The target is a DUF302 domain-containing protein from Polyangiaceae, and the sequence used here may be just one domain of it. Its binding site includes a strand running from a threonine through proline, phenylalanine and aspartate, flanked by two helical histidines and by a patch of tryptophans and leucines with a glutamate at its edge. The binder is a minibinder of 76 residues.

Target sequence: MKEHNRHRLALIDARFGRSNSDSSDAEAFEAAFFRVCDEVIRPVMEDVAAELGKLGHSPRIETGKLLHEDEWISPTISLRLGMRGRGEDSGYAAFGVLRWGAQPEVLAWLLVPPTPFDLYRYAHPNDIQADNVEQLLVDAVEHIFAHC

Starting binder: SEAEKLIEEAIKQVKEIVKKYEDIDDRLPMIWFEDENGEAKVLIFIKEMTSDTLTLDIYLKDKDGDKYYFTRTVER

Structure prediction before any mutation:
Amino acid sequence: MKEHNRHRLALIDARFGRSNSDSSDAEAFEAAFFRVCDEVIRPVMEDVAAELGKLGHSPRIETGKLLHEDEWISPTISLRLGMRGRGEDSGYAAFGVLRWGAQPEVLAWLLVPPTPFDLYRYAHPNDIQADNVEQLLVDAVEHIFAHC
Amino acid sequence: SEAEKLIEEAIKQVKEIVKKYEDIDDRLPMIWFEDENGEAKVLIFIKEMTSDTLTLDIYLKDKDGDKYYFTRTVER
């Protein structure tokens, strides 16, 4: 067998292994993520957003499209801070399903425009607890405010 | 290859961003990178950082739309 074809077969197998292992588990993982968004993440984001609103900021909770979402991280939920005096340039904290690795994970990250930073990873949506979400969101707010 | 060139340029960007934040911020940056035409895209996470090395988780979508995941250790 020619060497370039051996290499090509190895790449095909690596892609197949990820895709095939994802078929049924990925659907269940995504469904669990949507449930945890509704039951855990969004309620905590609403609480944090309410407190930011009392302080004069304009926070928004968004789902759907974020930078590079359709490539590797989908679905997502984010809290844009809407910082007073910053307009749309203020950062955000987000949770999303990172799909294309060895296993799906939930990634938590923040954006201090234009740079994203890694916050935390969860092996499964069911590992996401309200106290952890609150702590990560407050940490993200602190980090974004310090660098804006 | 074209994919390897893109990865090497993305790694160069990782090293630059790490230097920018290494004395300012304890959190690890993520890198979103694409080629000149937006046809191929790379996402890089820093899995581990030592005094000498970066261990990177690399997600690639090539220009044909095929997706790959691999880990690479590079000199800081």
């Amino acid at each position: 067998m020619k060497e370039h074809n051996r290499h090509r077969l190895a790449l095909i197998d690596a892609r197949f292994g990820r895709s095939n292992s994802d078929s049924s588990d990925a659907e269940a993982f995504e469904a669990a993520f949507f449930r945890v968004c509704d039951e855990v993440i969004r309620p905590v984001m609403e609480d944090v957003a309410a407190e930011l609103g009392k302080l004069g900021h304009s926070p928004r909770i968004e789902t759907g499209k974020l930078l590079h979402e359709d490539e590797w991280i989908s679905p997502t939920i984010s809290l844009r801070l809407g910082m007073r005096g910053r307009g749309e340039d203020s950062g955000y904290a987000a949770f999303g399903v990172l799909r294309w690795g060895a296993q799906p994970e939930v990634l938590a990250w923040l954006l201090v425009p234009p740079t994203p930073f890694d916050l935390y990873r969860y092996a499964h949506p069911n590992d996401i607890q309200a106290d952890n979400v609150e702590q990560l969101l407050v940490d993200a707010v602190e980090h974004i405010f310090a660098h804006c | 290859s074209e994919a390897e060139k893109l990865i090497e340029e993305a790694i160069k960007q990782v090293k630059e961003i790490v230097k920018k934040y290494e004395d300012i911020d304890d959190r690890l940056p993520m890198i979103w990178f694409e080629d000149e035409n937006g046809e191929a895209k790379v996402l890089i996470f820093i899995k581990e950082m030592t005094s000498d090395t970066l261990t990177l988780d690399i997600y690639l979508k090539d220009k044909d739309g095929d997706k790959y995941y691999f880990t690479r250790t590079v000199e800081r």

All structures and binding effects described here are computed predictions, with no experimental measurements behind them.

In the starting model, a binder loop lies along the target strand, with Leu28 and Met30 making main-chain hydrogen bonds to target Asp118 and Pro116. The binder's own strands face target Glu71, Trp72, Leu98 and Trp100. Each design is made from, and compared with, the best one so far, called the template.

The first design, I24F/R27L, is a better predicted binder than the start. Both positions lie in the binder loop. Ile24 touches target His147, and phenylalanine keeps that contact while also reaching Phe117. Leucine at 27 retains the arginine's contacts with target Phe117 and His143 but gives up Leu119. A more hydrophobic cover for the Phe117 ring is a plausible explanation, although the two contributions cannot be separated. This design becomes the template.

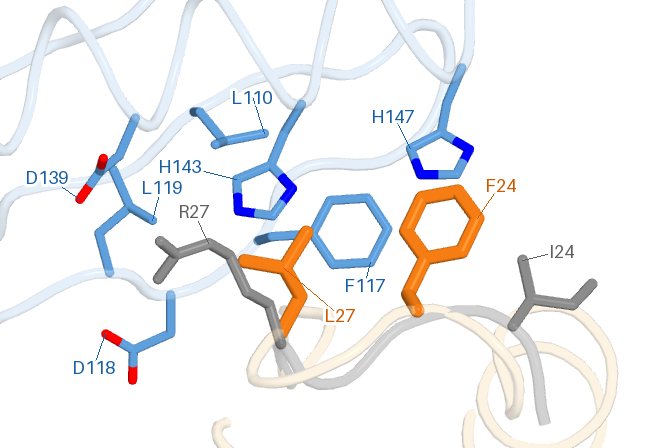
I24F/R27L near target Phe117, His143 and His147, with old side chains in gray, new ones in orange and target residues in blue. Only one of the repeated predictions is pictured each time, with dashes for its possible hydrogen bonds; the description keeps to bonds found in a majority of the models.

Y21A/F45W is expected to reduce affinity sharply. Tyr21, on the binder's first helix, hydrogen-bonds to target Thr115 and rests against Phe117; alanine leaves only a faint contact with Phe117. On the second strand, tryptophan at 45 still meets target Leu107 and Arg121 but, despite its size, loses the phenylalanine's contact with Leu98. Either loss could account for the result, and neither replacement is kept.

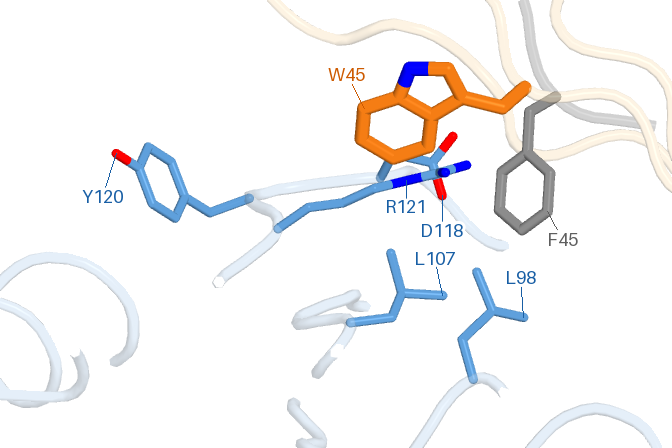
F45W beside target Leu98, Leu107 and Arg121.

P29N is predicted to be very harmful. Pro29 sits between the two loop residues that pair with the target strand, and it touches target Phe117. Asparagine lies against target Asp118 instead, and the binder shifts. New contacts form with the target histidines, but both main-chain bonds and the Tyr21 hydrogen bond are lost. Proline restricts backbone rotation, so it probably holds the loop in a shape suited to pairing.

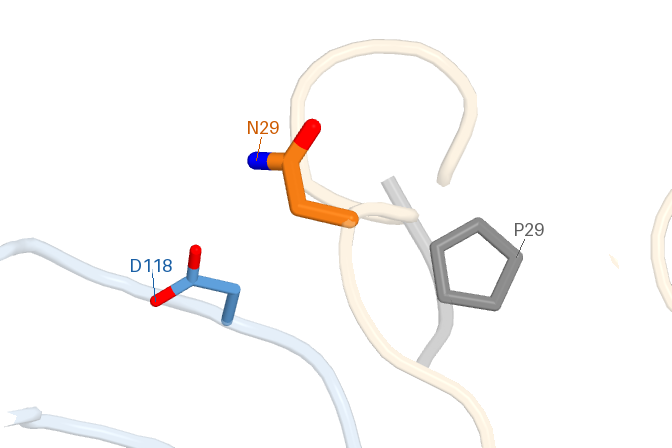
P29N by target Asp118, with the old binder superposed on the new pose.

At the neighboring loop position, L28F gives a much poorer predicted binder. Leu28 contributes through its main-chain bond to target Asp118, which phenylalanine could in principle make too. The variant cannot be placed on the target with confidence, however, so the contacts offer no explanation.

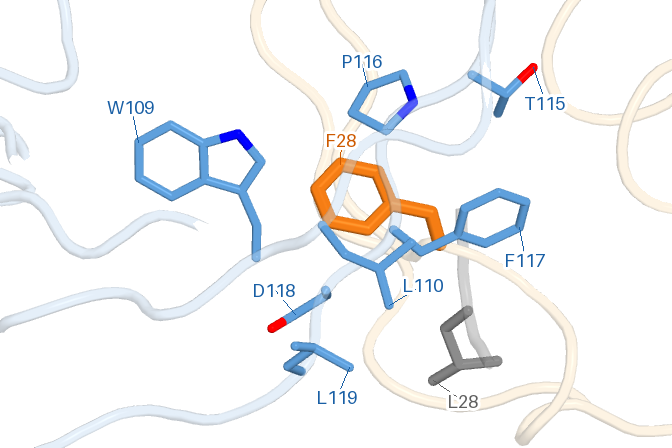
L28F near target Pro116, Phe117 and Asp118, with the variant superposed on the template's pose.

P29G is expected to reduce affinity. Glycine only grazes target Pro116 and Phe117, and new hydrogen bonds from binder Asp23 and Asp26 to the target histidines do not make up the difference. The penalty is smaller than with asparagine, but it too suggests that the loop benefits from proline's rigidity and fit against Phe117.

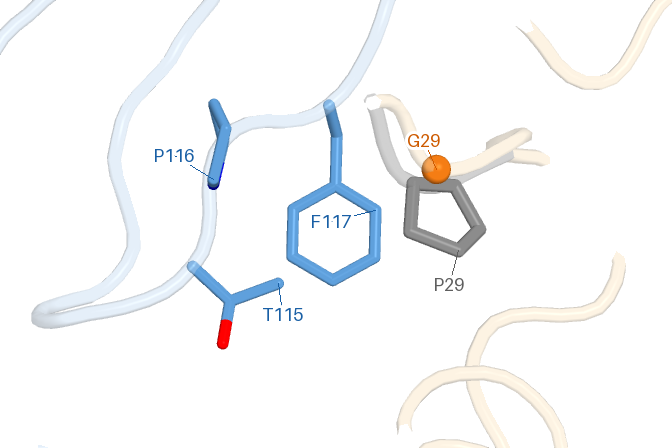
P29G opposite target Thr115, Pro116 and Phe117.

On the binder's fourth strand, K67L is predicted to be strongly harmful. Lysine and leucine both touch target Trp100, yet the pose changes: binder Met30 loses target Phe117, and binder Tyr59 loses target Trp72. A long, flexible side chain with a charged tip may suit this spot better than a branched hydrocarbon, though the local contact does not show why.

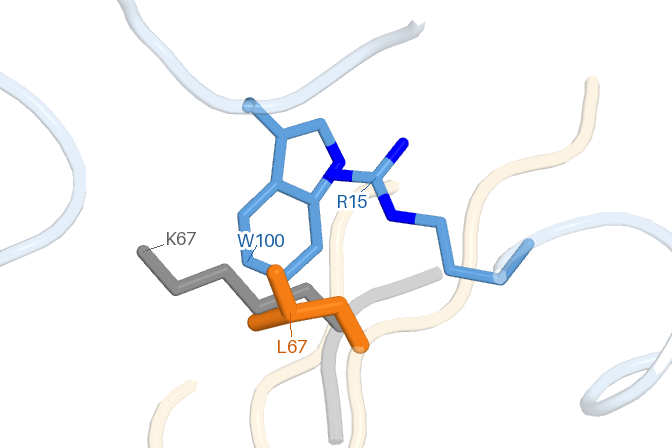
K67L with target Arg15 and Trp100, the old binder superposed on the new pose.

With P29L, the design is a far poorer predicted binder. Leucine is nonpolar, like proline, but merely brushes target Thr115, Pro116 and Phe117. Elsewhere, binder Phe45 and Lys61 pick up contacts while Tyr59 parts from target Trp72. Hydrophobicity alone seems unable to stand in for the proline ring.

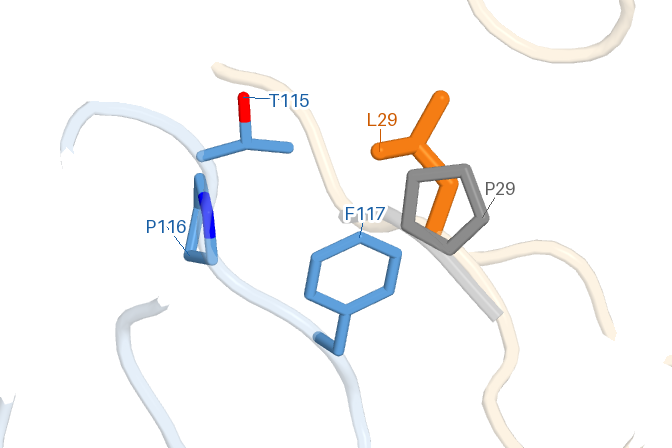
P29L near target Thr115, Pro116 and Phe117, with the old binder superposed on the new pose.

L43D/Y59I is expected to reduce affinity greatly. In the template, Leu43 on the second strand and Tyr59 on the third both lie against target Trp72, and the tyrosine also reaches Trp100. The variant has no reliable modelled pose. Placing a carboxylate by a tryptophan face and removing an aromatic ring could each disrupt this patch, but their effects are not separable.

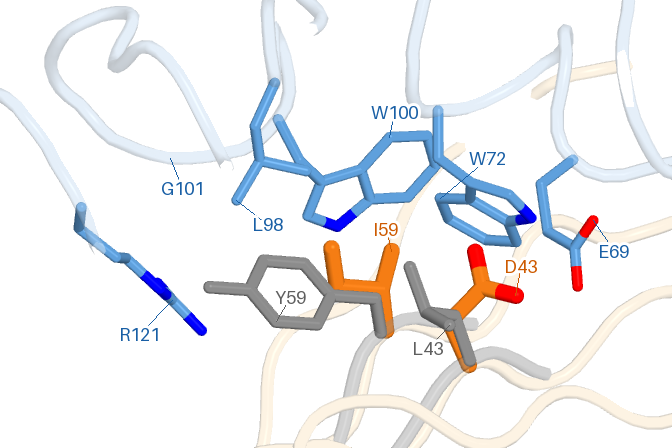
L43D/Y59I near target Trp72, Leu98 and Trp100, with the variant superposed on the template's pose.

The loop replacements F24L/M30A are predicted to be very harmful. Leucine at 24 keeps the contacts with target Phe117 and His147. Alanine at 30 keeps the main-chain bond to target Pro116 but loses all the packing that methionine provides against Leu107, Trp109, Pro116, Phe117 and Asp118. That vacated space is the likelier cause, although the smaller residue at 24 may contribute.

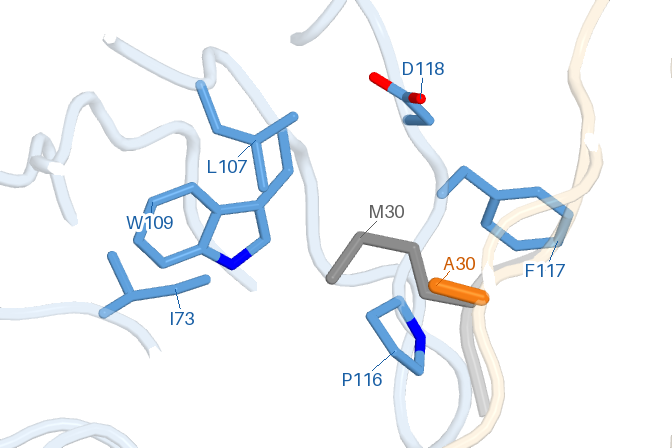
M30A facing target Leu107, Trp109, Pro116 and Phe117.

Q13E/M30I is expected to enhance affinity. Position 13, in the first helix, has no persistent target contact as either residue. Isoleucine at 30 no longer reaches target Leu107, but it preserves the other contacts and the main-chain bond. Its β-branched side chain favors an extended backbone and is less mobile than methionine, which may help the pairing; an indirect effect of Glu13 cannot be excluded. Both replacements enter the template.

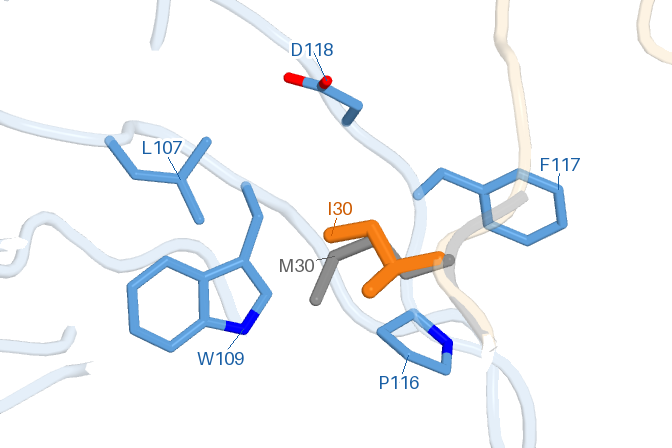
M30I among target Trp109, Pro116, Phe117 and Asp118, with the old binder superposed on the new pose.

P29D/K61R yields a much poorer predicted binder. Arginine at 61, on the third strand, preserves the lysine's salt bridge to target Glu71. Aspartate at 29 leaves target Phe117 and comes close to the like charge of Asp118. The binder shifts, losing the Leu28 main-chain bond and the contact of Ile30 with target Trp109. Repulsion may add to the cost of removing proline, while the effect of arginine alone is unknown.

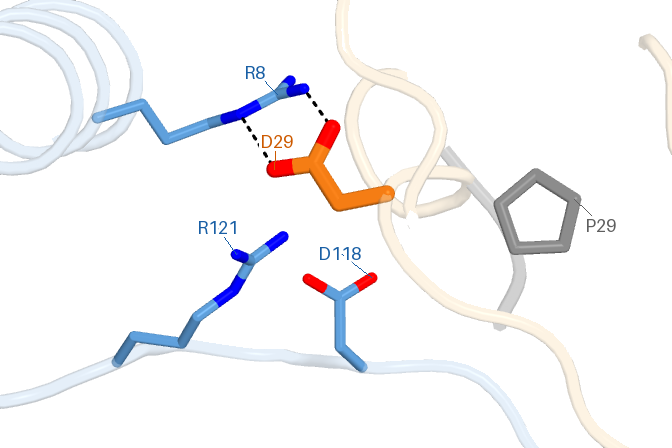
P29D near target Asp118 and Arg121, with the old binder superposed on the new pose.

D66N is predicted to be harmless, leaving the design about level with the template. This fourth-strand aspartate forms a salt bridge with target Arg15 in the starting model, but neither it nor asparagine holds a lasting contact in the present comparison. Its charge appears dispensable, and with nothing gained the template keeps Asp66.

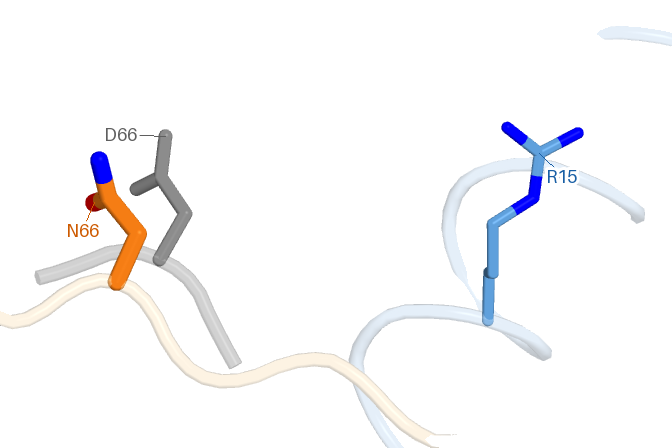
D66N and target Arg15.

For E34D/L43K, the expectation is a large reduction in affinity. Shortening Glu34 on the first strand removes only a marginal contact with target His68. Lysine at 43 still touches target Trp72 but loses the leucine's contact with Ile73. Together with the earlier aspartate design, this suggests that position 43 prefers a nonpolar residue to either charge, although neither replacement is tested alone.

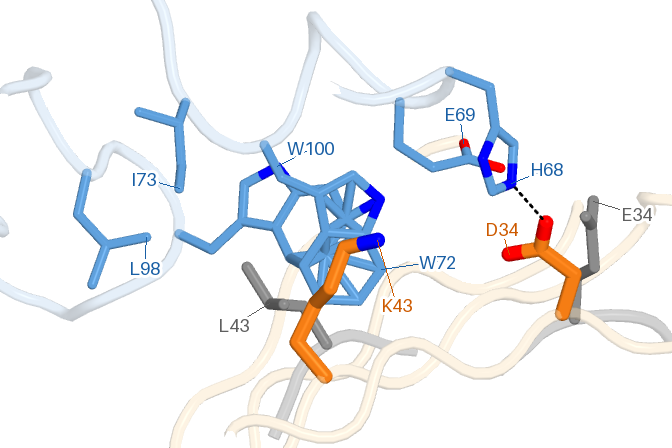
E34D/L43K near target His68, Trp72 and Ile73.

L28F/F45A is a poorer predicted binder than the template. Here Phe28 does make the main-chain bond to target Asp118, so its ring is not incompatible with pairing. Alanine at 45 gives up target Leu98 and Leu107 and scarcely reaches Arg121. Lost hydrophobic contact is a reasonable cause, but L28F alone fares worse against an earlier template, so the penalty cannot be assigned to Ala45.

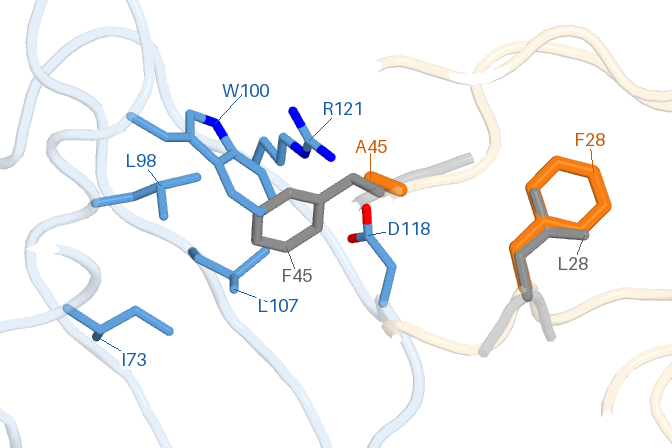
L28F/F45A with target Leu98, Leu107, Asp118 and Arg121.

I30N/R72T is predicted to do considerable harm. Asparagine at 30 keeps its main-chain bond and packing with target Pro116 and adds a hydrogen bond to Asp118, but it loses Trp109 and Phe117. On the fourth strand, threonine touches target His7 where the binder's arginine has no stable partner, and the first helix gains contacts with target Arg8 and Leu11. These additions apparently cannot offset the loss of nonpolar packing at 30, a loss shared with the alanine design.

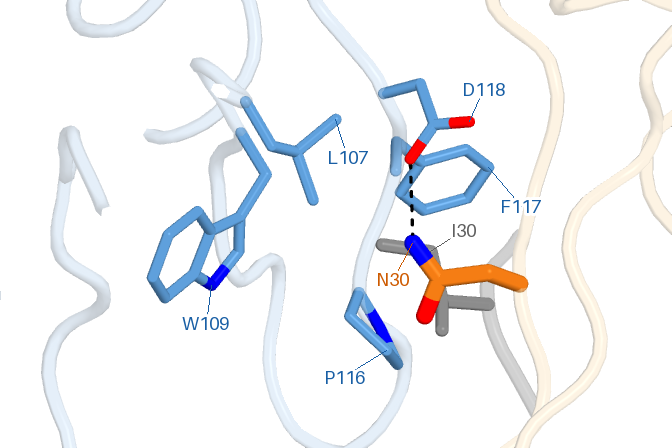
I30N facing target Trp109, Pro116, Phe117 and Asp118.

I17L, in the first helix, is predicted to be helpful. Neither residue maintains contact with the target, so the interface does not explain the gain. Leucine generally favors helices more than isoleucine does and might steady the segment that carries Tyr21. The replacement is carried into the template.

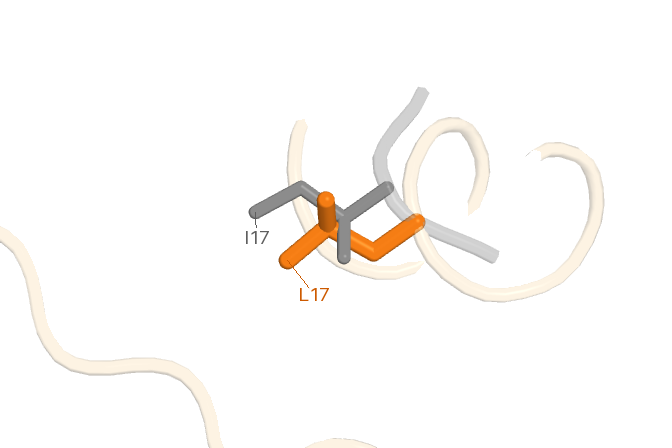
I17L, with no target residue close enough to be drawn.

E4R/L27E is expected to reduce affinity substantially. Position 4, in the first helix, stays out of regular contact with the target. Glutamate at 27 touches target Phe117 and His143, as leucine does, while binder Phe24 gains His143 and Tyr59 loses target Leu98. The cost may lie in bringing a charge against the Phe117 ring. That would fit the improvement when Arg27 gives way to leucine, though both comparisons include a second replacement.

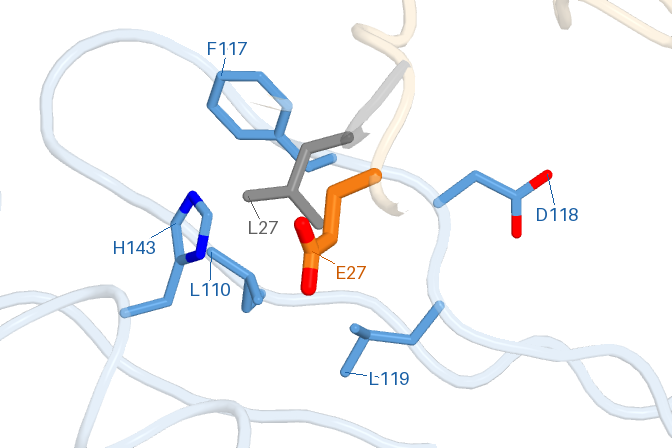
L27E beside target Phe117, Leu119 and His143.

E8M/Y68F is predicted to be harmless, with essentially no change from the template. Neither position 8 in the first helix nor position 68 in the fourth strand engages the target consistently, before or after. Binder Trp32 gains a contact with target Trp72 without evident benefit, and the pair is not retained.

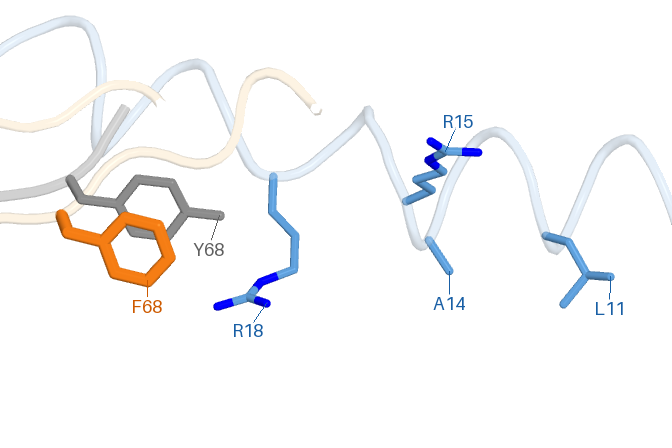
Y68F near target Leu11, Arg15 and Arg18.

V42G makes a far poorer predicted binder. Both residues have only slight contact with target Trp72, but the neighboring binder Lys41 loses its packing against target Glu71. Valine favors strands and glycine tends to destabilize them, so the replacement may loosen the second strand, which presents Lys41, Leu43 and Phe45 to the target.

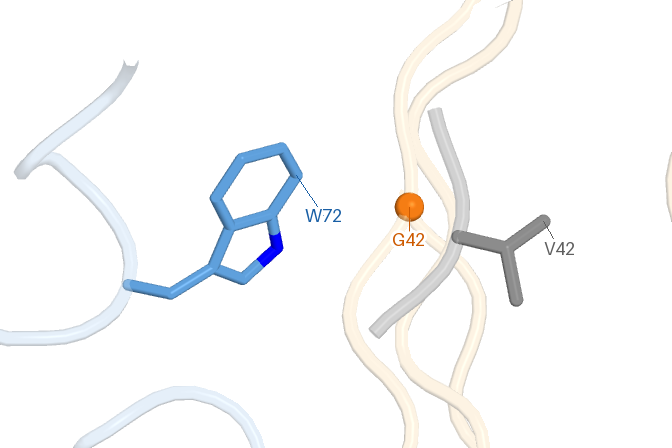
V42G and target Trp72.

The best design overall carries Q13E/I17L/I24F/R27L/M30I. It is a far better predicted binder than the start, and its interface is modelled with confidence.

Final binder: SEAEKLIEEAIKEVKELVKKYEDFDDLLPIIWFEDENGEAKVLIFIKEMTSDTLTLDIYLKDKDGDKYYFTRTVER

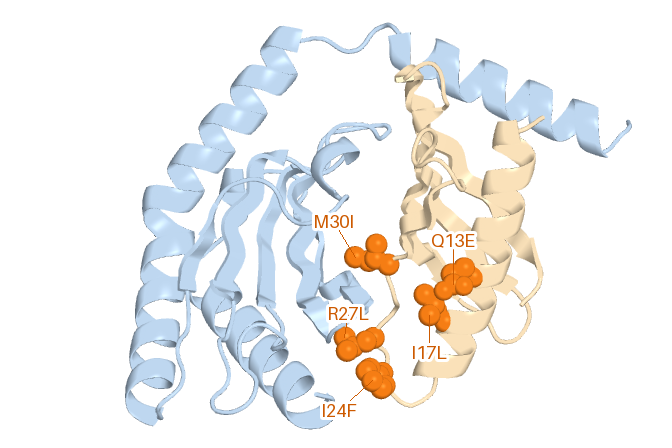
The final complex, with the target in pale blue, the binder in pale orange and side chains that differ from the start as orange spheres.

For this target, the predictions favor a loop that pairs with the exposed strand, through main-chain bonds from binder positions 28 and 30 to target Asp118 and Pro116. Leucine is the preferred residue of those tried at 28, and proline at 29 outperforms every alternative examined. Position 30 suits a sizeable nonpolar side chain, such as isoleucine, that reaches target Trp109 and Phe117. Binder Tyr21, Phe24 and Leu27 complete an uncharged cover over Phe117 and extend it to target Thr115, His147 and His143.

On the sheet, the favored arrangement places binder Leu43 and Tyr59 against target Trp72, Phe45 against Leu98 and Leu107, and Lys67 along Trp100, with Lys41 and Lys61 forming salt bridges to target Glu71. Behind the interface, the models prefer leucine at 17 and valine at 42, while positions 8, 66 and 68 tolerate the replacements tried. They argue against replacing Pro29 or putting glycine at 42 and, on the evidence of paired replacements, against charges at 27 and 43, small or polar residues at 30, and shrinking the aromatic side chains at the interface.